# Substitutions in an antibody Fv against a bacterial DUF2442 domain-containing protein

The binder covered a patch of strand, helix and loop on a bacterial DUF2442 domain-containing protein. This surface combined an adjacent lysine and arginine, a small hydrophobic cluster and several acidic side chains. All structures were modelled, and every statement about binding rests on a computed assessment of the interface, not on measurement.

Target sequence: MNPCVKTVQVTDDYSLILQFTDGSRGVYDCKPLLDFGVFKELRDKPYFKRAAVEHGTVVWPHEQDICPDTLYLDSVKLENAT

Starting Fv: VH: QVQLQESGPGLVKPSETLSLTCTVSGFSDTNLEVHWVRQAPGKGLEWLGVIDLDGDKYYNTPFTSRLTISVDTSKNQFSLKLSSVTAADTAVYYCARMRLDYFLHWGQGTLVTVSS VL: EIVLTQSPDFQSVTPKEKVTITCRASQSIDKYLHWYQQKPDQSPKLLIKHASRLESGIPSRFSGSGSGTDFTLTINSLEAEDAATYYCQQGGGYTATFGQGTKLEIK

Structure prediction before any mutation:
């Protein structure tokens, strides 16, 4: 079972900076999602910035979510700084 | 636990500028969005505006000419200034943190009275 | 701009009775309406999010329903401490909008 998301920080360029429950960190690029279905609403930057963690993954106010396995497997991994 | 606390003078003279500060503590992420809401005595809640830690902000339309909201990220302090006040601006002023699209955490509120 | 209109503005109520408060949105907001309780001299307190999801720690006598433009807050057996003012709210775009409030008083 892949680790779940513990925290999320959003960026100005539609990316998510993620911390996972195994202590690893990653960056997930949401730009490819913005053309599809319910994710089109994420194009509104103030709306995008309202991302939060619920049930081990990232959600938005109108219940868009991303599969936690997708976030873990497809994010670009970061080394822990400091 | 996220905590918000409003502070500022309780009395402001007509035509002057109302100035308030909201100090936020106890949060562990960087997605902090602080809203200002006021409530005149015996009246309902009135949304004034929003700012986040990046300084991105939006004001309720009736207030765009008089309202300034700002943030000092080094102190996690959010400021509100309302210019040219009248008795109609007498209210309890709240700061509140929005999570997703609802207000989960509120300050205790501070009464500002506009009087000569 | 979305306008939220509550009904009634005021209701005098008897303990243990069922109380119903409505909120109407000027255009569809799906289920993304939230309810707050405010007692005198206190900050608002979140009761219900997304029309029907009870916030942690809120008594089960509170419930919510609706979608689109018409929403209802229900108190199934009123307690004396439920005397308060109730607000609906939506948070679309850059803004937030509150209903005008419904005040409940005990007879």
């Amino acid at each position: 079972m892949n680790p779940c998301v513990k925290t999320v920080q959003v960026t100005d360029d539609y990316s998510l900076i993620l911390q996972f429950t195994d202590g690893s960190r990653g960056v997930y690029d949401c730009k490819p999602l913005l053309d599809f279905g319910v994710f089109k609403e994420l194009r509104d930057k103030p709306y995008f910035k309202r991302a939060a963690v619920e049930h081990g993954t990232v959600v938005w106010p109108h219940e868009q979510d991303i599969c936690p396995d997708t976030l873990y497997l497809d994010s670009v991994k970061l080394e822990n700084a400091t | 636990q996220v905590q918000l606390q409003e502070s500022g003078p309780g009395l402001v003279k007509p035509s002057e500028t109302l100035s308030l500060t909201c100090t936020v503590s106890g949060f562990s992420d960087t997605n902090l969005e602080v809203h200002w809401v006021r409530q005149a005595p015996g009246k309902g809640l009135e949304w004034l505006g929003v700012i986040d830690l990046d300084g991105d902000k939006y004001y309720n339309t009736p207030f765009t000419s008089r309202l300034t909201i700002s943030v000092d990220t080094s102190k996690n302090q959010f400021s509100l200034k309302l210019s040219s006040v009248t008795a109609a601006d007498t209210a309890v002023y709240y700061c509140a943190r929005m999570r997703l699209d609802y207000f989960l955490h509120w300050g205790q509120g501070t009464l500002v009275t506009v009087s000569s | 701009e979305i306008v939220l209109t509550q009904s009634p503005d005021f209701q005098s109520v008897t303990p243990k009775e069922k109380v119903t408060i409505t909120c109407r949105a000027s255009q569809s907001i799906d289920k993304y309406l939230h309810w707050y309780q405010q007692k005198p001299d206190q900050s608002p307190k979140l009761l219900i999010k997304h029309a029907s999801r009870l916030e942690s720690g809120i008594p089960s006598r509170f419930s919510g329903s609706g979608s689109g433009t018409d929403f209802t807050l229900t108190i199934n057996s009123l307690e004396a401490e439920d005397a308060a003012t109730y607000y609906c709210q939506q948070g679309g775009g850059y803004t937030a909008t509150f209903g005008q409030g419904t005040k409940l008083e005990i007879k």

Binder residues are marked HC (heavy chain) or LC (light chain), and unmarked residues belong to the target. Numbering is sequential along each chain. Each variant was made from and compared with the baseline, the best design up to that point.

1. LC Y32N replaced a CDR-L1 tyrosine that lay against His62 and Glu63 and hydrogen-bonded to both. Predicted affinity fell. The asparagine retained only the packing against His62, and LC Lys31 lost its salt bridge to Glu63, suggesting that the larger ring supported this part of the interface.

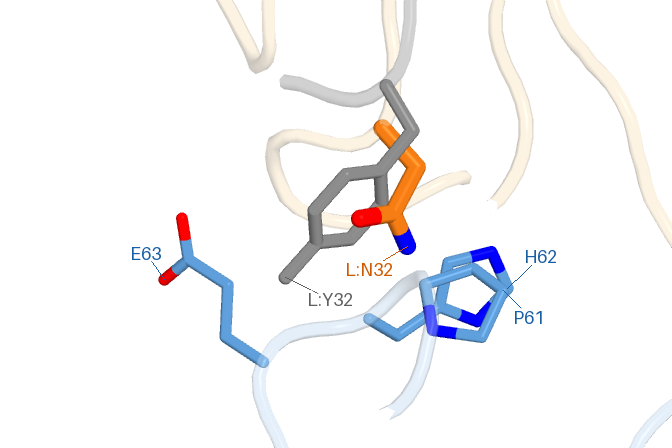
LC Y32N beside Pro61, His62 and Glu63, with the old side chain gray, the new one orange and target residues blue. Dashes in these pictures mark polar contacts in a single prediction; the discussion ignores those that don't recur across predictions.

2. HC H35D and HC D52N changed a CDR-H1 histidine that grazed Arg50 and a CDR-H2 aspartate that formed a salt bridge with Lys49. The pair ranked lower. The variant could not be placed reliably on the target, so loss of the charge pair was only one possible cause.

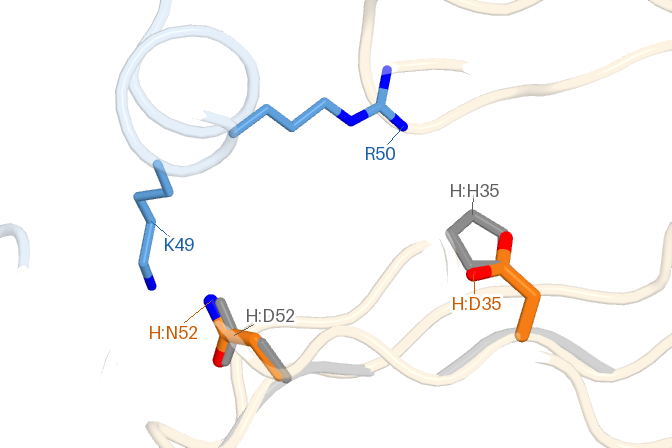
HC H35D and HC D52N near Lys49 and Arg50, overlaid on the earlier design's pose.

3. LC G92D added a side chain at a CDR-L3 position in marginal contact with Arg50. The result was a predicted gain, and the variant became the baseline. The aspartate was no more engaged than the glycine, so direct contacts did not explain the gain; longer-range attraction to Arg50 may have contributed.

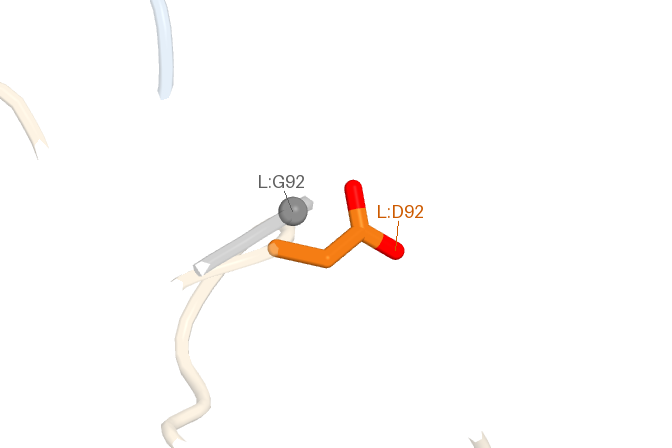
LC G92D, with no target residue close enough to be drawn.

4. LC G91Y and LC D92I replaced a CDR-L3 glycine whose backbone hydrogen-bonded to Arg50 and the new aspartate at the fringe of that residue. The combination was computed to be unfavorable. The tyrosine packed against and hydrogen-bonded to Arg50, while the isoleucine made no lasting contact. LC Tyr94 gained a hydrogen bond to Asp44, and HC Arg99 lost its salt bridge to Glu54. Either added bulk or lost charge could have been responsible.

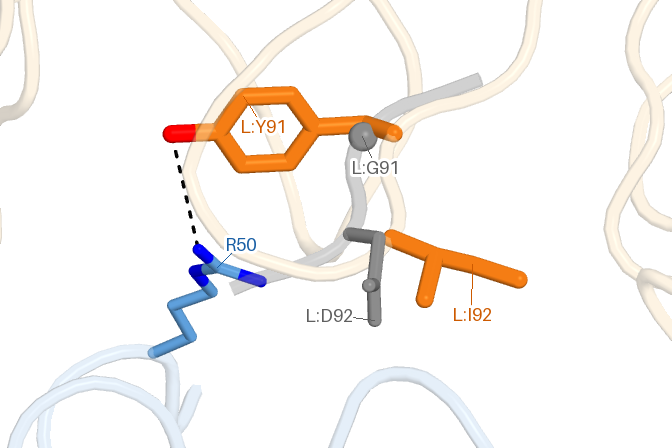
LC G91Y and LC D92I with Arg50.

5. LC Y32R put arginine in place of the ring that contacted His62 and Glu63. Predicted affinity fell sharply. No dependable binding geometry emerged, leaving the cause uncertain, but a positive charge near Glu63 apparently could not stand in for the tyrosine.

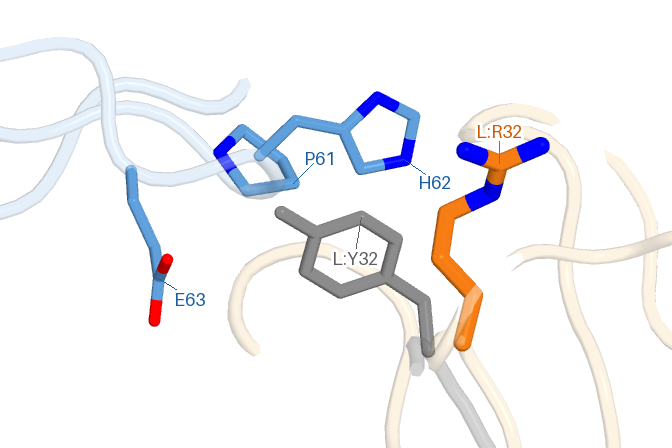
LC Y32R near Pro61, His62 and Glu63, overlaid on the earlier design's pose.

6. HC E33D shortened a CDR-H1 salt-bridge partner of Arg50, and LC R53Y replaced a CDR-L2 arginine that brushed Glu54. Together they gave a predicted loss. The aspartate kept the bridge, but the tyrosine found no stable partner. The LC Gly91 backbone switched from Arg50 to His62 and HC Leu100 left Ala52, while contacts formed with Pro46 and Asp44. The shorter acid may have shifted the interface, although neither substitution was tested alone.

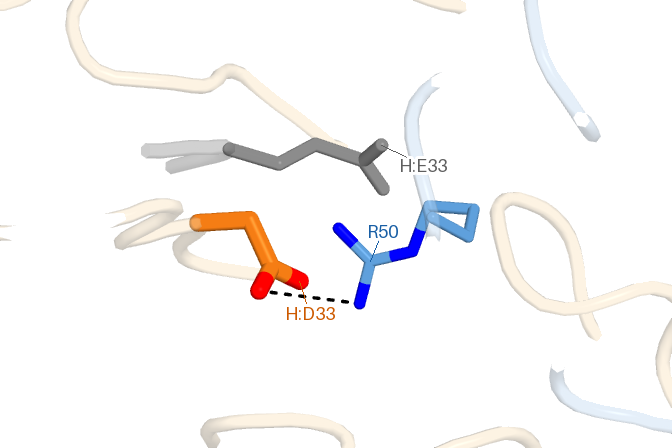
HC E33D with Arg50.

7. LC G93K replaced another CDR-L3 glycine whose backbone hydrogen-bonded to Arg50. Predicted affinity was essentially unchanged, and the baseline was retained. The lysine only skirted Arg50, and the links from LC Gly91 to Arg50 and HC Arg99 to Glu54 disappeared. The contacts did not explain why these losses were tolerated.

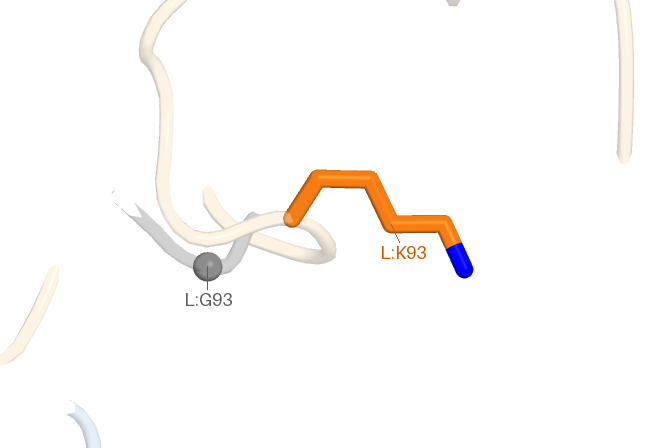
LC G93K, with the earlier binder overlaid on the new pose and no target residue near enough to draw.

8. LC Y94W enlarged a CDR-L3 ring that rested on Pro46. The variant ranked about level with the baseline and was not kept. Tryptophan reached both Pro46 and Arg50, HC Asp52 paired with Arg50, and HC Asp101 engaged His62. However, HC Leu100 withdrew from Ala52, Val59 and Trp60, which plausibly offset these additions.

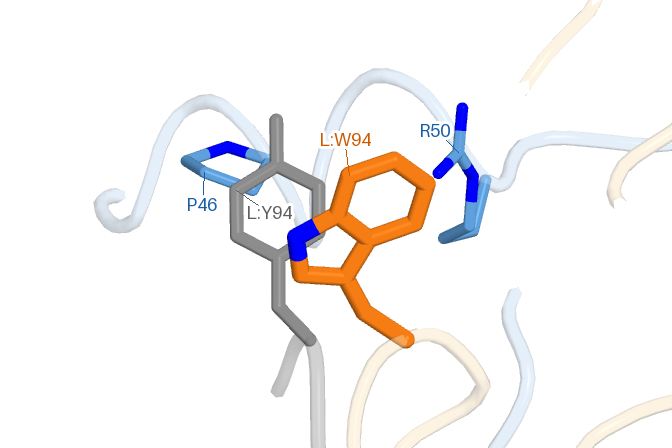
LC Y94W with Pro46 and Arg50, the earlier binder overlaid on the new pose.

9. HC D52Y removed one of the CDR-H2 carboxylates paired with Lys49. It was computed to be unfavorable. The tyrosine lay along Lys49 and hydrogen-bonded to the Pro46 backbone. Contacts appeared elsewhere with Val10 and Pro46, but HC Asp56 approached the like-charged Asp12 and LC Gly91 released Arg50. Packing probably could not replace the salt bridge, a reading consistent with variant 2.

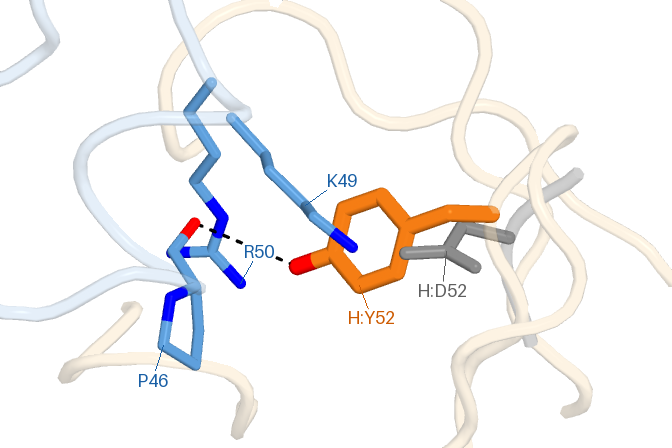
HC D52Y with Pro46, Lys49 and Arg50.

10. HC R99H replaced a CDR-H3 arginine that bonded to Glu54 and the Val53 backbone, while LC A96E replaced a CDR-L3 alanine with no persistent contact. Predicted affinity rose, and both were carried forward. The histidine hydrogen-bonded to Glu54, as did HC Tyr102. Arg50 lost its bond to LC Gly91 but gained a salt bridge from the glutamate and packing from HC Met98. Fuller enclosure of Arg50 was a plausible cause, though the two substitutions were not separated.

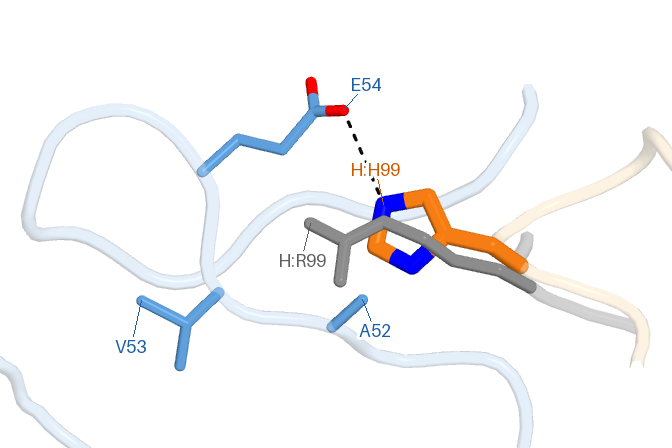
HC R99H with Ala52, Val53 and Glu54.

11. HC Y102K exchanged the CDR-H3 tyrosine now hydrogen-bonded to Glu54 for lysine. This variant ranked lower. Despite its complementary charge, the lysine settled on no target residue. LC Arg53 lost a salt bridge to Glu54 and LC Tyr32 its hydrogen bond to His62, while LC His50 engaged Glu63. The rigid ring may have positioned its polar group better than a flexible chain could.

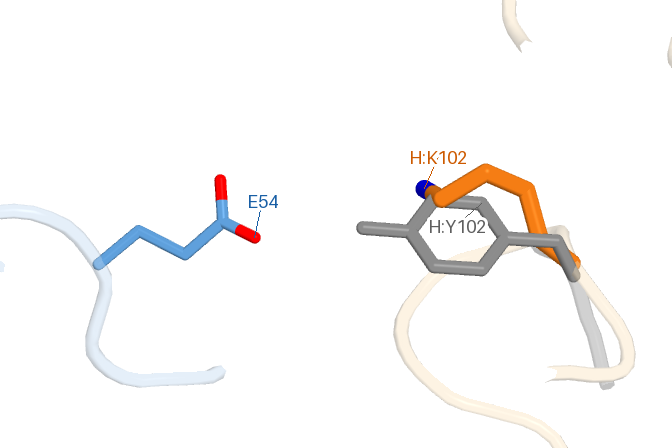
HC Y102K with Glu54.

12. LC D92M replaced the aspartate at the edge of Arg50 with a neutral side chain. A predicted loss followed. Methionine only grazed His62, and the LC Gly91 backbone gained a hydrogen bond to that residue. Taken with variants 3 and 4, this suggested that negative charge helped here even without a salt bridge.

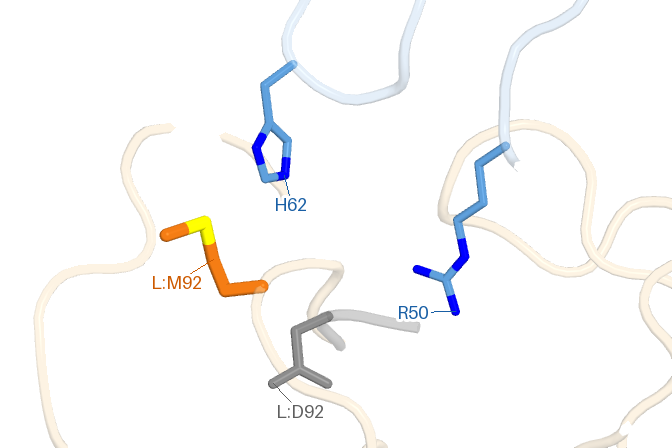
LC D92M with Arg50 and His62.

13. LC Y94M and LC E96R changed the tyrosine contacting Asp44 and Pro46 and the glutamate paired with Arg50. The predicted loss was large. Methionine kept neither contact, the new arginine sat close to Arg50, and HC Met98 no longer packed there. Charge repulsion was a likely contributor, but its share could not be distinguished from that of the missing ring.

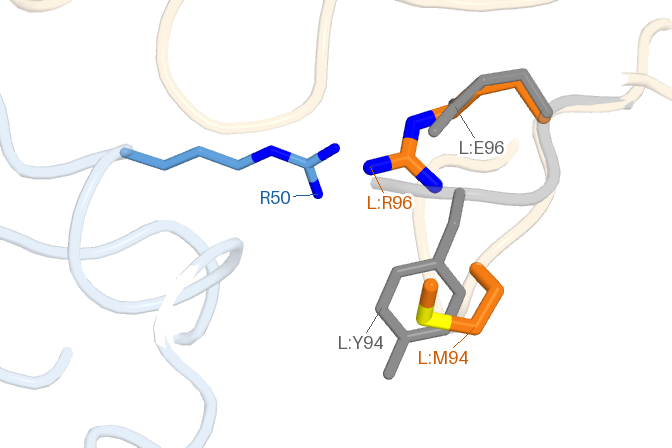
LC Y94M and LC E96R with Arg50, the earlier binder overlaid on the new pose.

14. LC Y32T placed a small hydroxyl side chain where tyrosine leaned on His62 and bonded to its backbone. The substitution was computed to be unfavorable. Threonine still touched His62, but the hydrogen bond and the bridge from LC Lys31 to Glu63 were lost. As with asparagine, a short side chain seemed unable to support the neighboring contacts.

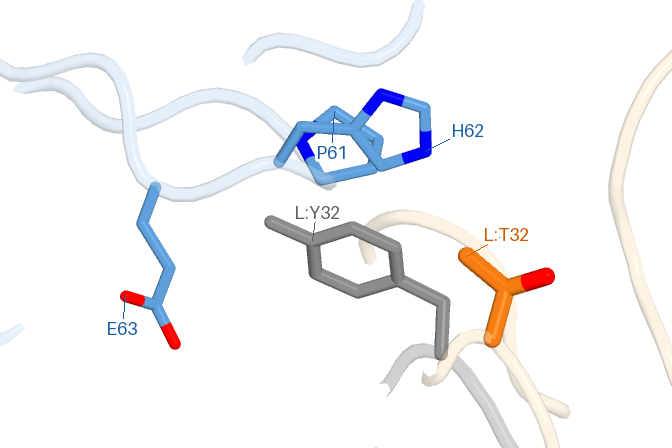
LC Y32T with Pro61, His62 and Glu63.

15. LC H50L replaced a CDR-L2 histidine that hydrogen-bonded to the Pro61 backbone. The variant ranked higher and became the baseline. Leucine packed against Glu63, and HC Thr30 gained a hydrogen bond to the Val10 backbone. LC Tyr32 lost its hydrogen bond to His62, and LC Arg53 its bridge to Glu54. Improved packing may have outweighed these polar losses.

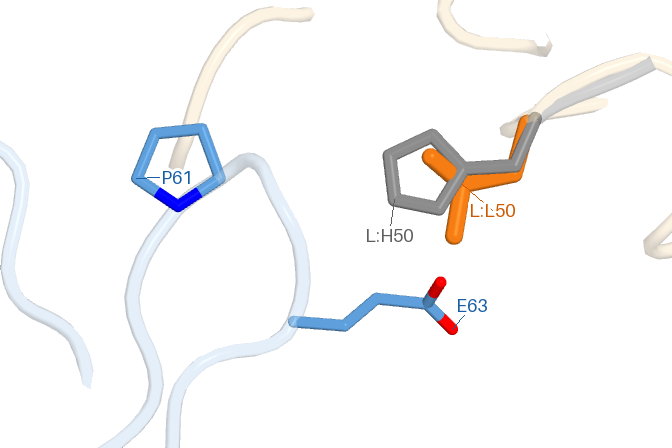
LC H50L with Pro61 and Glu63.

The best design overall was variant 15, which carried HC R99H, LC H50L, LC G92D and LC A96E. Its predicted affinity was far higher than that of the starting Fv, and its interface was modelled with confidence.

Final Fv: VH: QVQLQESGPGLVKPSETLSLTCTVSGFSDTNLEVHWVRQAPGKGLEWLGVIDLDGDKYYNTPFTSRLTISVDTSKNQFSLKLSSVTAADTAVYYCARMHLDYFLHWGQGTLVTVSS VL: EIVLTQSPDFQSVTPKEKVTITCRASQSIDKYLHWYQQKPDQSPKLLIKLASRLESGIPSRFSGSGSGTDFTLTINSLEAEDAATYYCQQGDGYTETFGQGTKLEIK

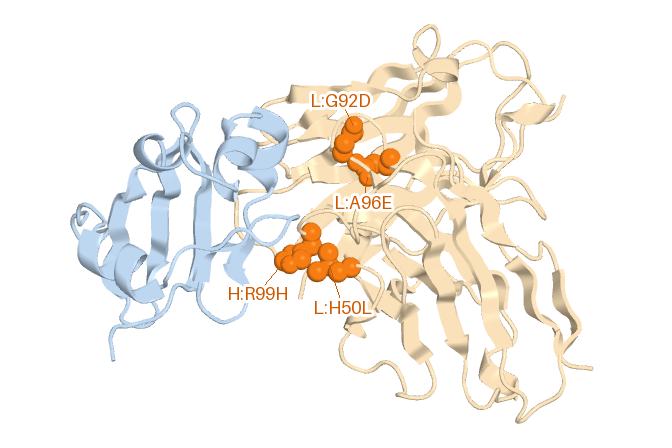
The final complex, with the target pale blue, the binder pale orange and side chains that differ from the start as orange spheres.

Overall, the predictions favored acidic side chains around the target's basic pair: HC Asp52, HC Asp54 and HC Asp56 at Lys49, HC Glu33 and LC Glu96 at Arg50, and LC Asp92 nearby. Nonpolar contact came from HC Leu100 against Ala52, Trp60 and Pro61, and from HC Met98 against Arg50, although neither position was varied. Glu54 was served by hydrogen bonds from HC His99 and HC Tyr102. The models also favored LC Tyr32 against His62, LC Leu50 against Glu63, and tyrosine or tryptophan at LC position 94 over Pro46. They disfavored small polar residues or arginine at LC position 32, lysine at HC position 102, and removal of the acids at HC position 52 or LC position 92. Arginine at LC position 96, tested only together with loss of the LC Tyr94 ring, was strongly disfavored.